The target is the phage tail assembly chaperone protein (TAC) from Kaistia soli.

Target sequence: MELSNLRVNLVNIEQGAWVNKIPGLGDMALKVRGFGNADYERVSSELVAALPLAARGDEKESNRIATTLLVETVLLDWSGLTADAKPVPFSKEKAFELLSDPAYRDLANGVSWAAQRVARIFDDSIEADAKN

Starting minibinder: MKREEFLKFLEKLEKRLEEVFEALEKGEVEPAEEVLEELEEVLEELDEEQFWNAEFFILRLEAIIDDPGDYVSYIFYKLFIKNEIERLKSQ

Folding the sequences together gives this model.
């Protein structure tokens, strides 16, 4: 076991970095903070504390919690997204719209995948992953 | 692993997650540990994309075993696997 394989990038987790080659997203790249960042921990605690025990396991509530966390604490930006051949600019409002819509579940999964992956990226450029 | 084989593996895993979560609520970790062992056993058969999926599942499951009250990790595990199954079916 190489020591470097045990390491996570704490700066990327807290501040975010660009991630590419995301399954299901083609040429898109996402700028994301990692799971377990300080805002993620705070907001997740608040959301769970406010959730009645009877609502646990409810799919609608689970989707709402996941969407809130991804939009508010994880997703910072995107590139390579178009509608009718025109770029769709990033905004938190647009992100919430898309991630709340089951038609765009591939984007939601891509954000989650990127949030876990970003902790293992050790160059500050998106191209570091592409060279491997 | 062939795509159809991986899809069937994920579908089996999705069904087991409900049983795993119920066991963890009772303080029983063995079902979660069995799933973790199965994931670790198949890692060498997986292509790169499948490997990253399996790693996501392993990390989320370990978080749940270490803190069964971590309901949010369960939410992401469940949603991720459901969405990935649907993505693979649509290809």
């Amino acid at each position: 076991m190489e020591l470097s394989n045990l390491r996570v990038n704490l700066v990327n987790i807290e501040q975010g970095a660009w991630v590419n080659k995301i399954p299901g997203l083609g040429d898109m790249a996402l700028k994301v903070r990692g799971f377990g960042n300080a805002d993620y921990e705070r907001v997740s605690s608040e959301l769970v504390a406010a959730l009645p025990l009877a609502a646990r396991g409810d799919e609608k509530e689970s989707n709402r919690i996941a969407t809130t966390l991804l939009v508010e604490t994880v997703l910072l930006d995107w590139s390579g997204l178009t509608a009718d051949a025109k770029p769709v600019p990033f905004s938190k409002e647009k992100a919430f719209e898309l991630l709340s819509d089951p038609a765009y579940r591939d984007l939601a999964n891509g954000v989650s995948w990127a949030a876990q992956r970003v902790a293992r990226i050790f160059d500050d450029s998106i191209e570091a992953d592409a060279k491997n | 692993m062939k795509r159809e084989e991986f899809l069937k593996f994920l579908e089996k895993l999705e069904k087991r997650l409900e049983e795993v979560f119920e066991a963890l609520e009772k303080g029983e970790v063995e079902p979660a540990e069995e799933v973790l062992e199965e994931l670790e056993e198949v890692l060498e058969e997986l292509d790169e994309e499948q490997f990253w999926n399996a790693e996501f599942f392993i990390l989320r499951l370990e978080a749940i075993i270490d803190d069964p009250g971590d309901y949010v990790s369960y939410i992401f595990y469940k949603l991720f696997i459901k969405n990935e199954i649907e993505r693979l079916k649509s290809q």

The structures and all effects on binding described here are computed predictions, plausible perhaps, but never measured.

Q: The binder's Phe76 nestles among the target's Phe35, Tyr40, Ala66, Leu69 and Leu70. What does Phe76→Tyr do?

A: Predicted binding is reduced, so the starting design remains the current lead. Tyrosine keeps all five neighbors and adds a hydrogen bond to the backbone of target Ala66. That bond probably does not repay the cost of burying a hydroxyl in a largely nonpolar pocket.

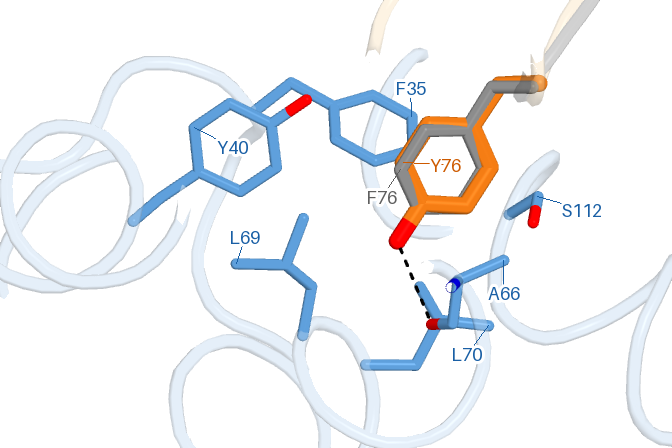
Phe76→Tyr, with the old side chain in gray, the new one in orange and target residues, including Phe35, Tyr40 and Leu69, in blue. Here and below, any dashes link polar atoms that lie close in one sampled model; a bond that most other predictions lack is treated as absent in the text.

Q: Binder Glu84 only grazes target Asn109. How does Glu84→Gln fare?

A: Predicted binding is essentially unchanged, and the mutation is not kept. Glutamine makes the same faint contact, suggesting that the negative charge matters little in this design.

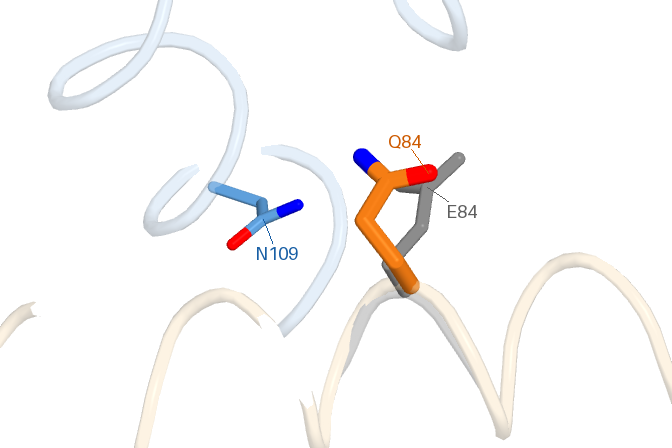
Glu84→Gln beside target Asn109.

Q: Binder Tyr71 lies against target Leu51 and Arg56 and hydrogen-bonds to the backbone of Gly57, while binder Arg87 touches target Asp106. What follows from Tyr71→Phe together with Arg87→Pro?

A: The mutant falls far behind in the prediction and is dropped. It cannot be placed reliably on the target. Phenylalanine lacks the hydrogen-bonding hydroxyl, and proline removes a positive charge and tends to disrupt helices, so either or both could be responsible.

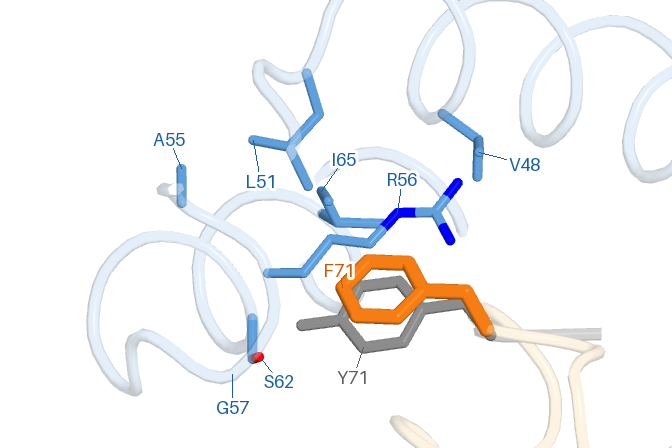
Tyr71→Phe near target Leu51, Arg56 and Gly57.

Q: What happens with Phe76→Lys, at the binder position surrounded by target Phe35, Tyr40, Ala66, Leu69 and Leu70?

A: Predicted binding is greatly reduced, and Phe76 stays. No trustworthy binding arrangement emerges. Lysine would presumably bury a charge among nonpolar groups while giving up the ring that fills the space.

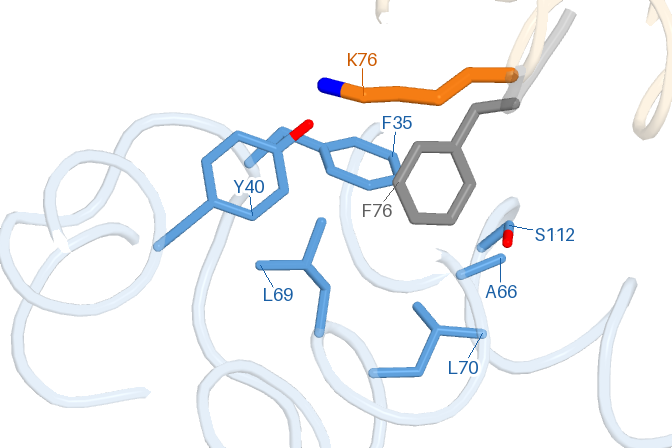
Phe76→Lys, laid onto the earlier design's pose among target Phe35, Tyr40, Ala66, Leu69 and Leu70.

Q: And Phe76→Trp, in that same target pocket?

A: This mutant comes out behind in the prediction and is set aside. Tryptophan retains Phe35, Ala66, Leu69 and Leu70, reaches Ser112 and now meets Tyr40 through a hydrogen bond. Taken together, the substitutions suggest a pocket that tolerates other aromatic rings but best fits a compact, wholly nonpolar one.

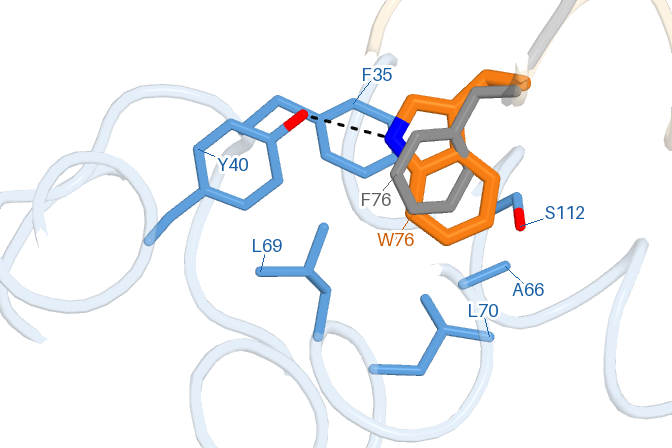
Phe76→Trp among target Phe35, Tyr40, Leu69 and Ser112.

Q: Binder Arg60 brushes target Phe35 and Gln116, and binder Ile75 rests on target Ser62 and Ile65. How does Arg60→Ile with Ile75→His compare with the current lead?

A: It trails by a wide margin in the prediction and is discarded. The complex is too uncertain for its contacts to be read. Polar histidine may be a poor partner for Ile65, but the effect cannot be separated from the loss of Arg60.

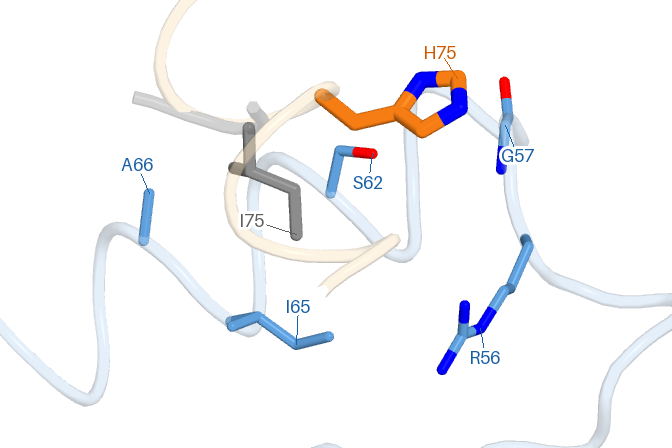
Ile75→His, laid onto the earlier design's pose near target Ser62, Ile65 and Ala66.

Q: Binder Leu59 touches target Gln116, and binder Leu79 touches target Asn63. What do Leu59→Asp and Leu79→Val do together?

A: Predicted binding is greatly improved, and this double mutant becomes the current lead. Asp59 still meets Gln116, while Val79 contacts Ser62 instead of Asn63. The binder's unchanged Lys78 gains hydrogen bonds to target Ser62 and the backbone of Gly57.

The smaller valine may let its helix settle closer, and aspartate may suit polar Gln116. Neither mutation is tested alone, so the credit belongs to the pair.

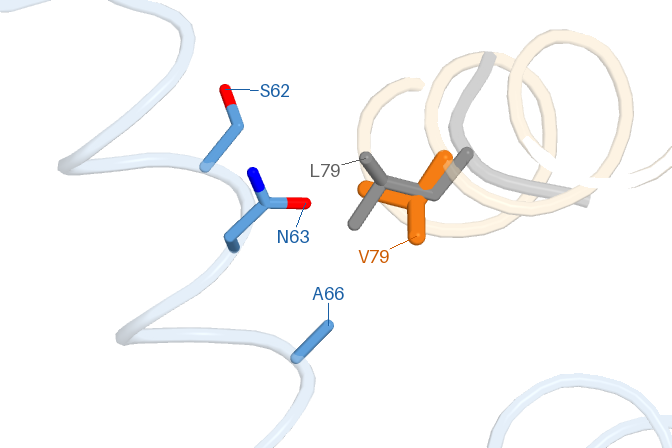
Leu79→Val beside target Ser62, Asn63 and Ala66.

Q: Binder Phe80 sits against target Asn109 and Trp113, with a backbone hydrogen bond to Asn109. What is the effect of Phe80→Trp?

A: The prediction puts this mutant far behind, so Phe80 is retained. Tryptophan touches both neighbors and also Ser112, but the hydrogen bond disappears. The bulkier ring may nudge the binder's helix out of position.

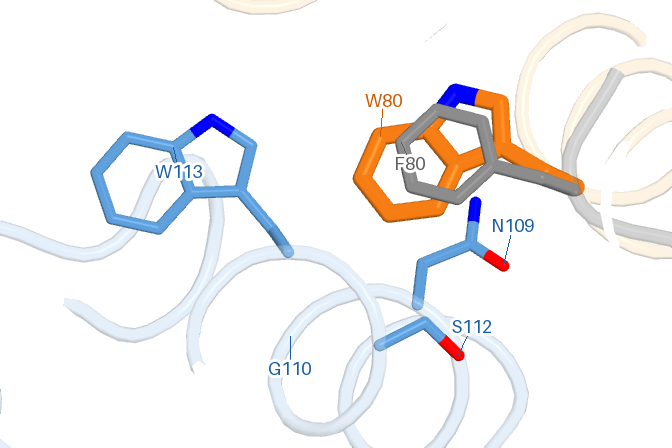
Phe80→Trp next to target Asn109, Ser112 and Trp113.

Q: Binder Arg87 lies against target Asp106. How does Arg87→Lys alone turn out?

A: It comes out ahead in the prediction, and Lys87 joins Asp59 and Val79 in the current lead. Lysine keeps the Asp106 contact and the positive charge, while binder Tyr71 loses touch with target Leu51. These contacts do not explain the gain.

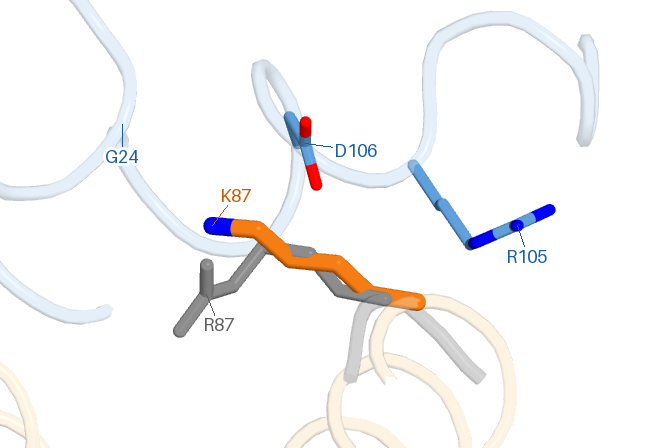
Arg87→Lys near target Gly24, Arg105 and Asp106.

Q: With binder Lys87 now touching target Asp106, what does Lys87→Leu do?

A: Predicted binding drops sharply, and lysine stays. Leucine contacts both Arg105 and Asp106, but binder Lys78 loses its hydrogen bond to target Gly57. A nonpolar side chain probably suits this charged patch poorly, whereas lysine and arginine can both complement Asp106.

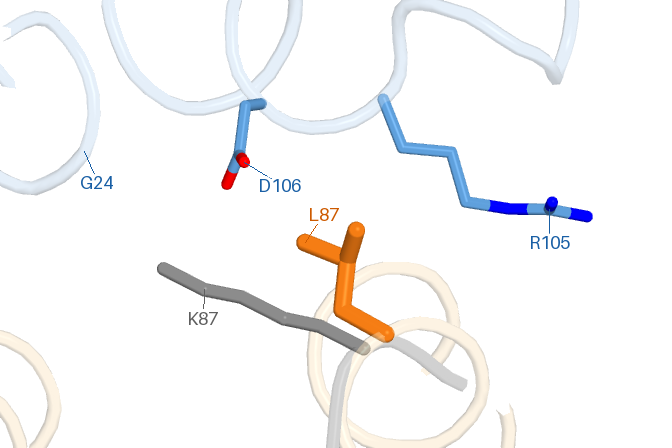
Lys87→Leu near target Arg105 and Asp106.

Q: In the current lead, binder Glu84 hydrogen-bonds to target Asn109. What about Glu84→Gly?

A: The mutant lands well behind in the prediction and is not adopted. Glycine hardly reaches Asn109, and binder Phe56 loses contact with target Phe35, although binder Asp59 and Arg60 gain hydrogen bonds to target Gln116. Since glutamine was tolerated earlier, the likely problem is the missing polar side chain or glycine's tendency to loosen a helix, rather than the lost charge.

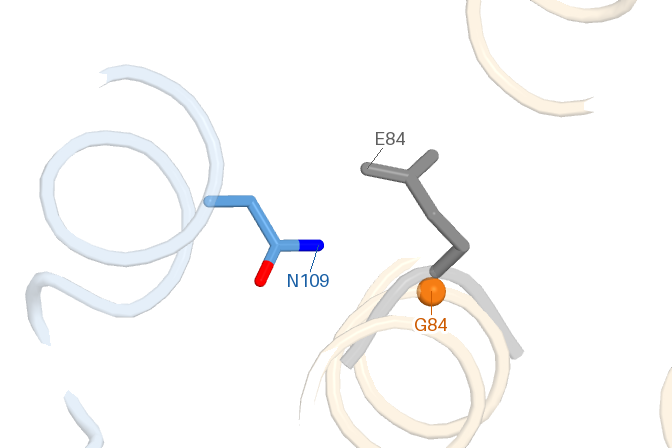
Glu84→Gly beside target Asn109.

Q: Binder Val72 makes light contact with target Tyr40, Ser44, Val48 and Leu69. How does Val72→Leu perform?

A: Predicted binding is much reduced, so valine is kept. Leucine presses more firmly on Ser44 and Leu69. Elsewhere, binder Asp59 and Arg60 hydrogen-bond to target Gln116 and Tyr71 regains target Leu51, while Arg60 leaves target Phe35. The contacts give no clear explanation, though the longer side chain may shift how the binder sits.

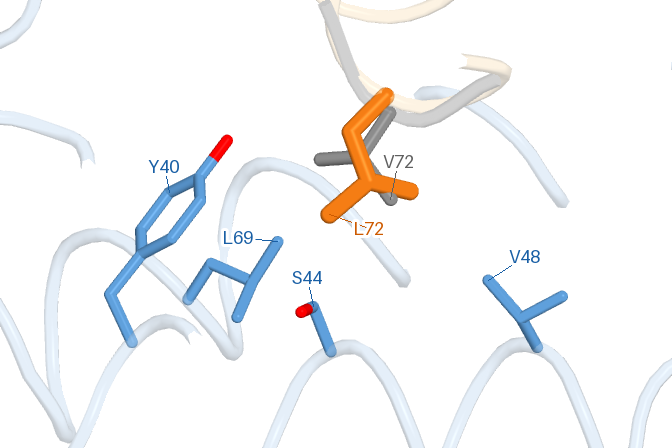
Val72→Leu among target Tyr40, Ser44, Val48 and Leu69.

Q: In the current lead, binder Phe80 rests on target Asn109 and hydrogen-bonds to it through the backbone. What comes of Phe80→Leu?

A: A large loss in predicted binding follows, and the current lead stands. Leucine touches Asn109 and Ser112 but lacks the hydrogen bond. Binder Trp52 loses its backbone hydrogen bond to target Trp113, and binder Phe56 and Arg60 both leave target Phe35, although Tyr71 recovers target Leu51. The flat phenyl ring may help seat the neighboring binder helix as well as its own.

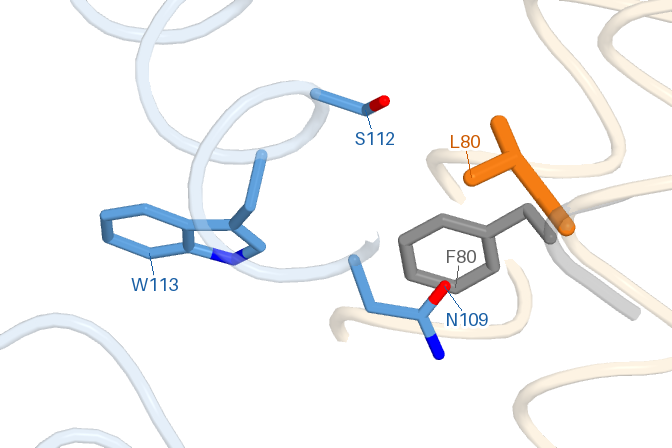
Phe80→Leu next to target Asn109, Ser112 and Trp113.

Q: Binder Trp52 contacts target Pro23 and Trp113 and makes a backbone hydrogen bond to Trp113. What does Trp52→Gln do?

A: Predicted binding is improved, and the current lead now carries Gln52 too. Glutamine preserves both contacts and the hydrogen bond, so the large ring appears dispensable. The unchanged contacts leave the gain unexplained, though a smaller polar residue may simply fit more comfortably.

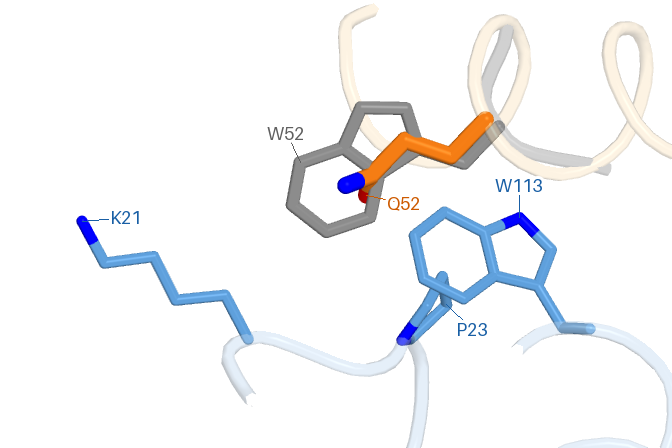
Trp52→Gln near target Lys21, Pro23 and Trp113.

Q: Binder Asn83 touches target Arg105 and Asn109 and hydrogen-bonds to the latter. What is the result of Asn83→Leu?

A: The mutant comes out far behind in the prediction and is rejected. No dependable fit to the target is found. Leucine is similar in size but its side chain cannot hydrogen-bond, so it probably leaves Asn109 without an important partner.

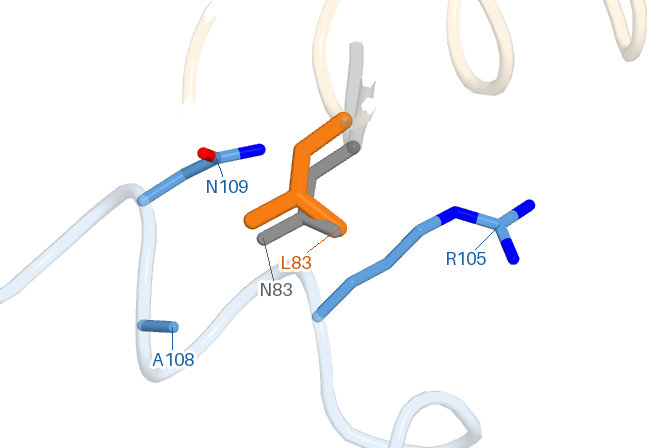
Asn83→Leu near target Arg105, Ala108 and Asn109.

Q: Binder Phe80 now touches target Asn109 and Trp113 and still has its backbone hydrogen bond to Asn109. How does Phe80→Thr fare?

A: Predicted binding is strongly reduced, and phenylalanine remains. Threonine keeps the contact and hydrogen bond with Asn109 but no longer reaches Trp113, so that bond alone is not enough. With tryptophan and leucine also far behind, the site seems to need phenylalanine's particular size and shape.

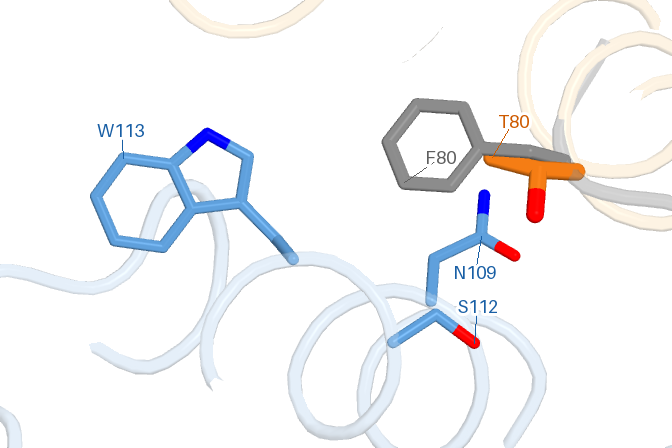
Phe80→Thr next to target Asn109, Ser112 and Trp113.

The best design overall carries Trp52→Gln, Leu59→Asp, Leu79→Val and Arg87→Lys. It comes out far ahead of the starting design in the prediction, and its interface is modelled with confidence.

Final sequence: MKREEFLKFLEKLEKRLEEVFEALEKGEVEPAEEVLEELEEVLEELDEEQFQNAEFFIDRLEAIIDDPGDYVSYIFYKVFIKNEIEKLKSQ

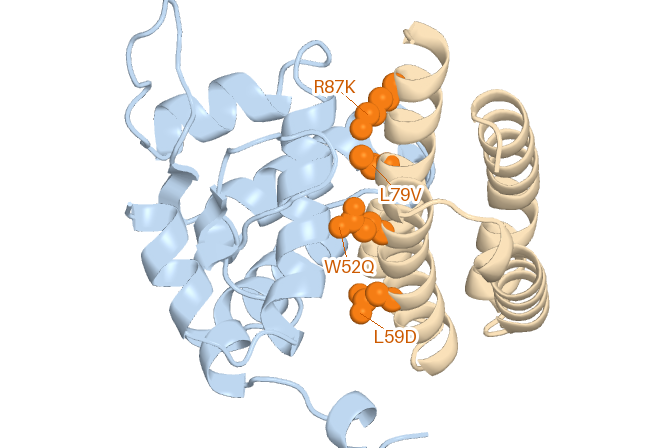
The whole final complex, with the target in pale blue, the binder in pale orange and the side chains that differ from the start as orange spheres.

The predictions favor a binder whose fourth helix carries most of the interface, with phenylalanines at two positions. Phe76 fills the nonpolar pocket around target Phe35, Tyr40 and Leu69, and Phe80 lies against target Asn109 and Trp113. Small Val72 is preferred to leucine nearby. Tyr71 and Ile75 look worth keeping, although each was changed only alongside another residue.

Around these, the predictions favor polar partners: Asn83 and Glu84 for target Asn109, Lys87 for Asp106, and Lys78 for Gly57 and Ser62, bonds that appear with the pairing of Asp59 and Val79. On the third helix, glutamine serves better than tryptophan at position 52, beside target Pro23 and Trp113.

The changes to avoid, by these predictions, are charge, polarity or extra bulk at 76, a larger or smaller side chain at 80, leucine at the polar positions 83 and 87, and glycine at 84. An extra contact or hydrogen bond does not by itself improve predicted binding.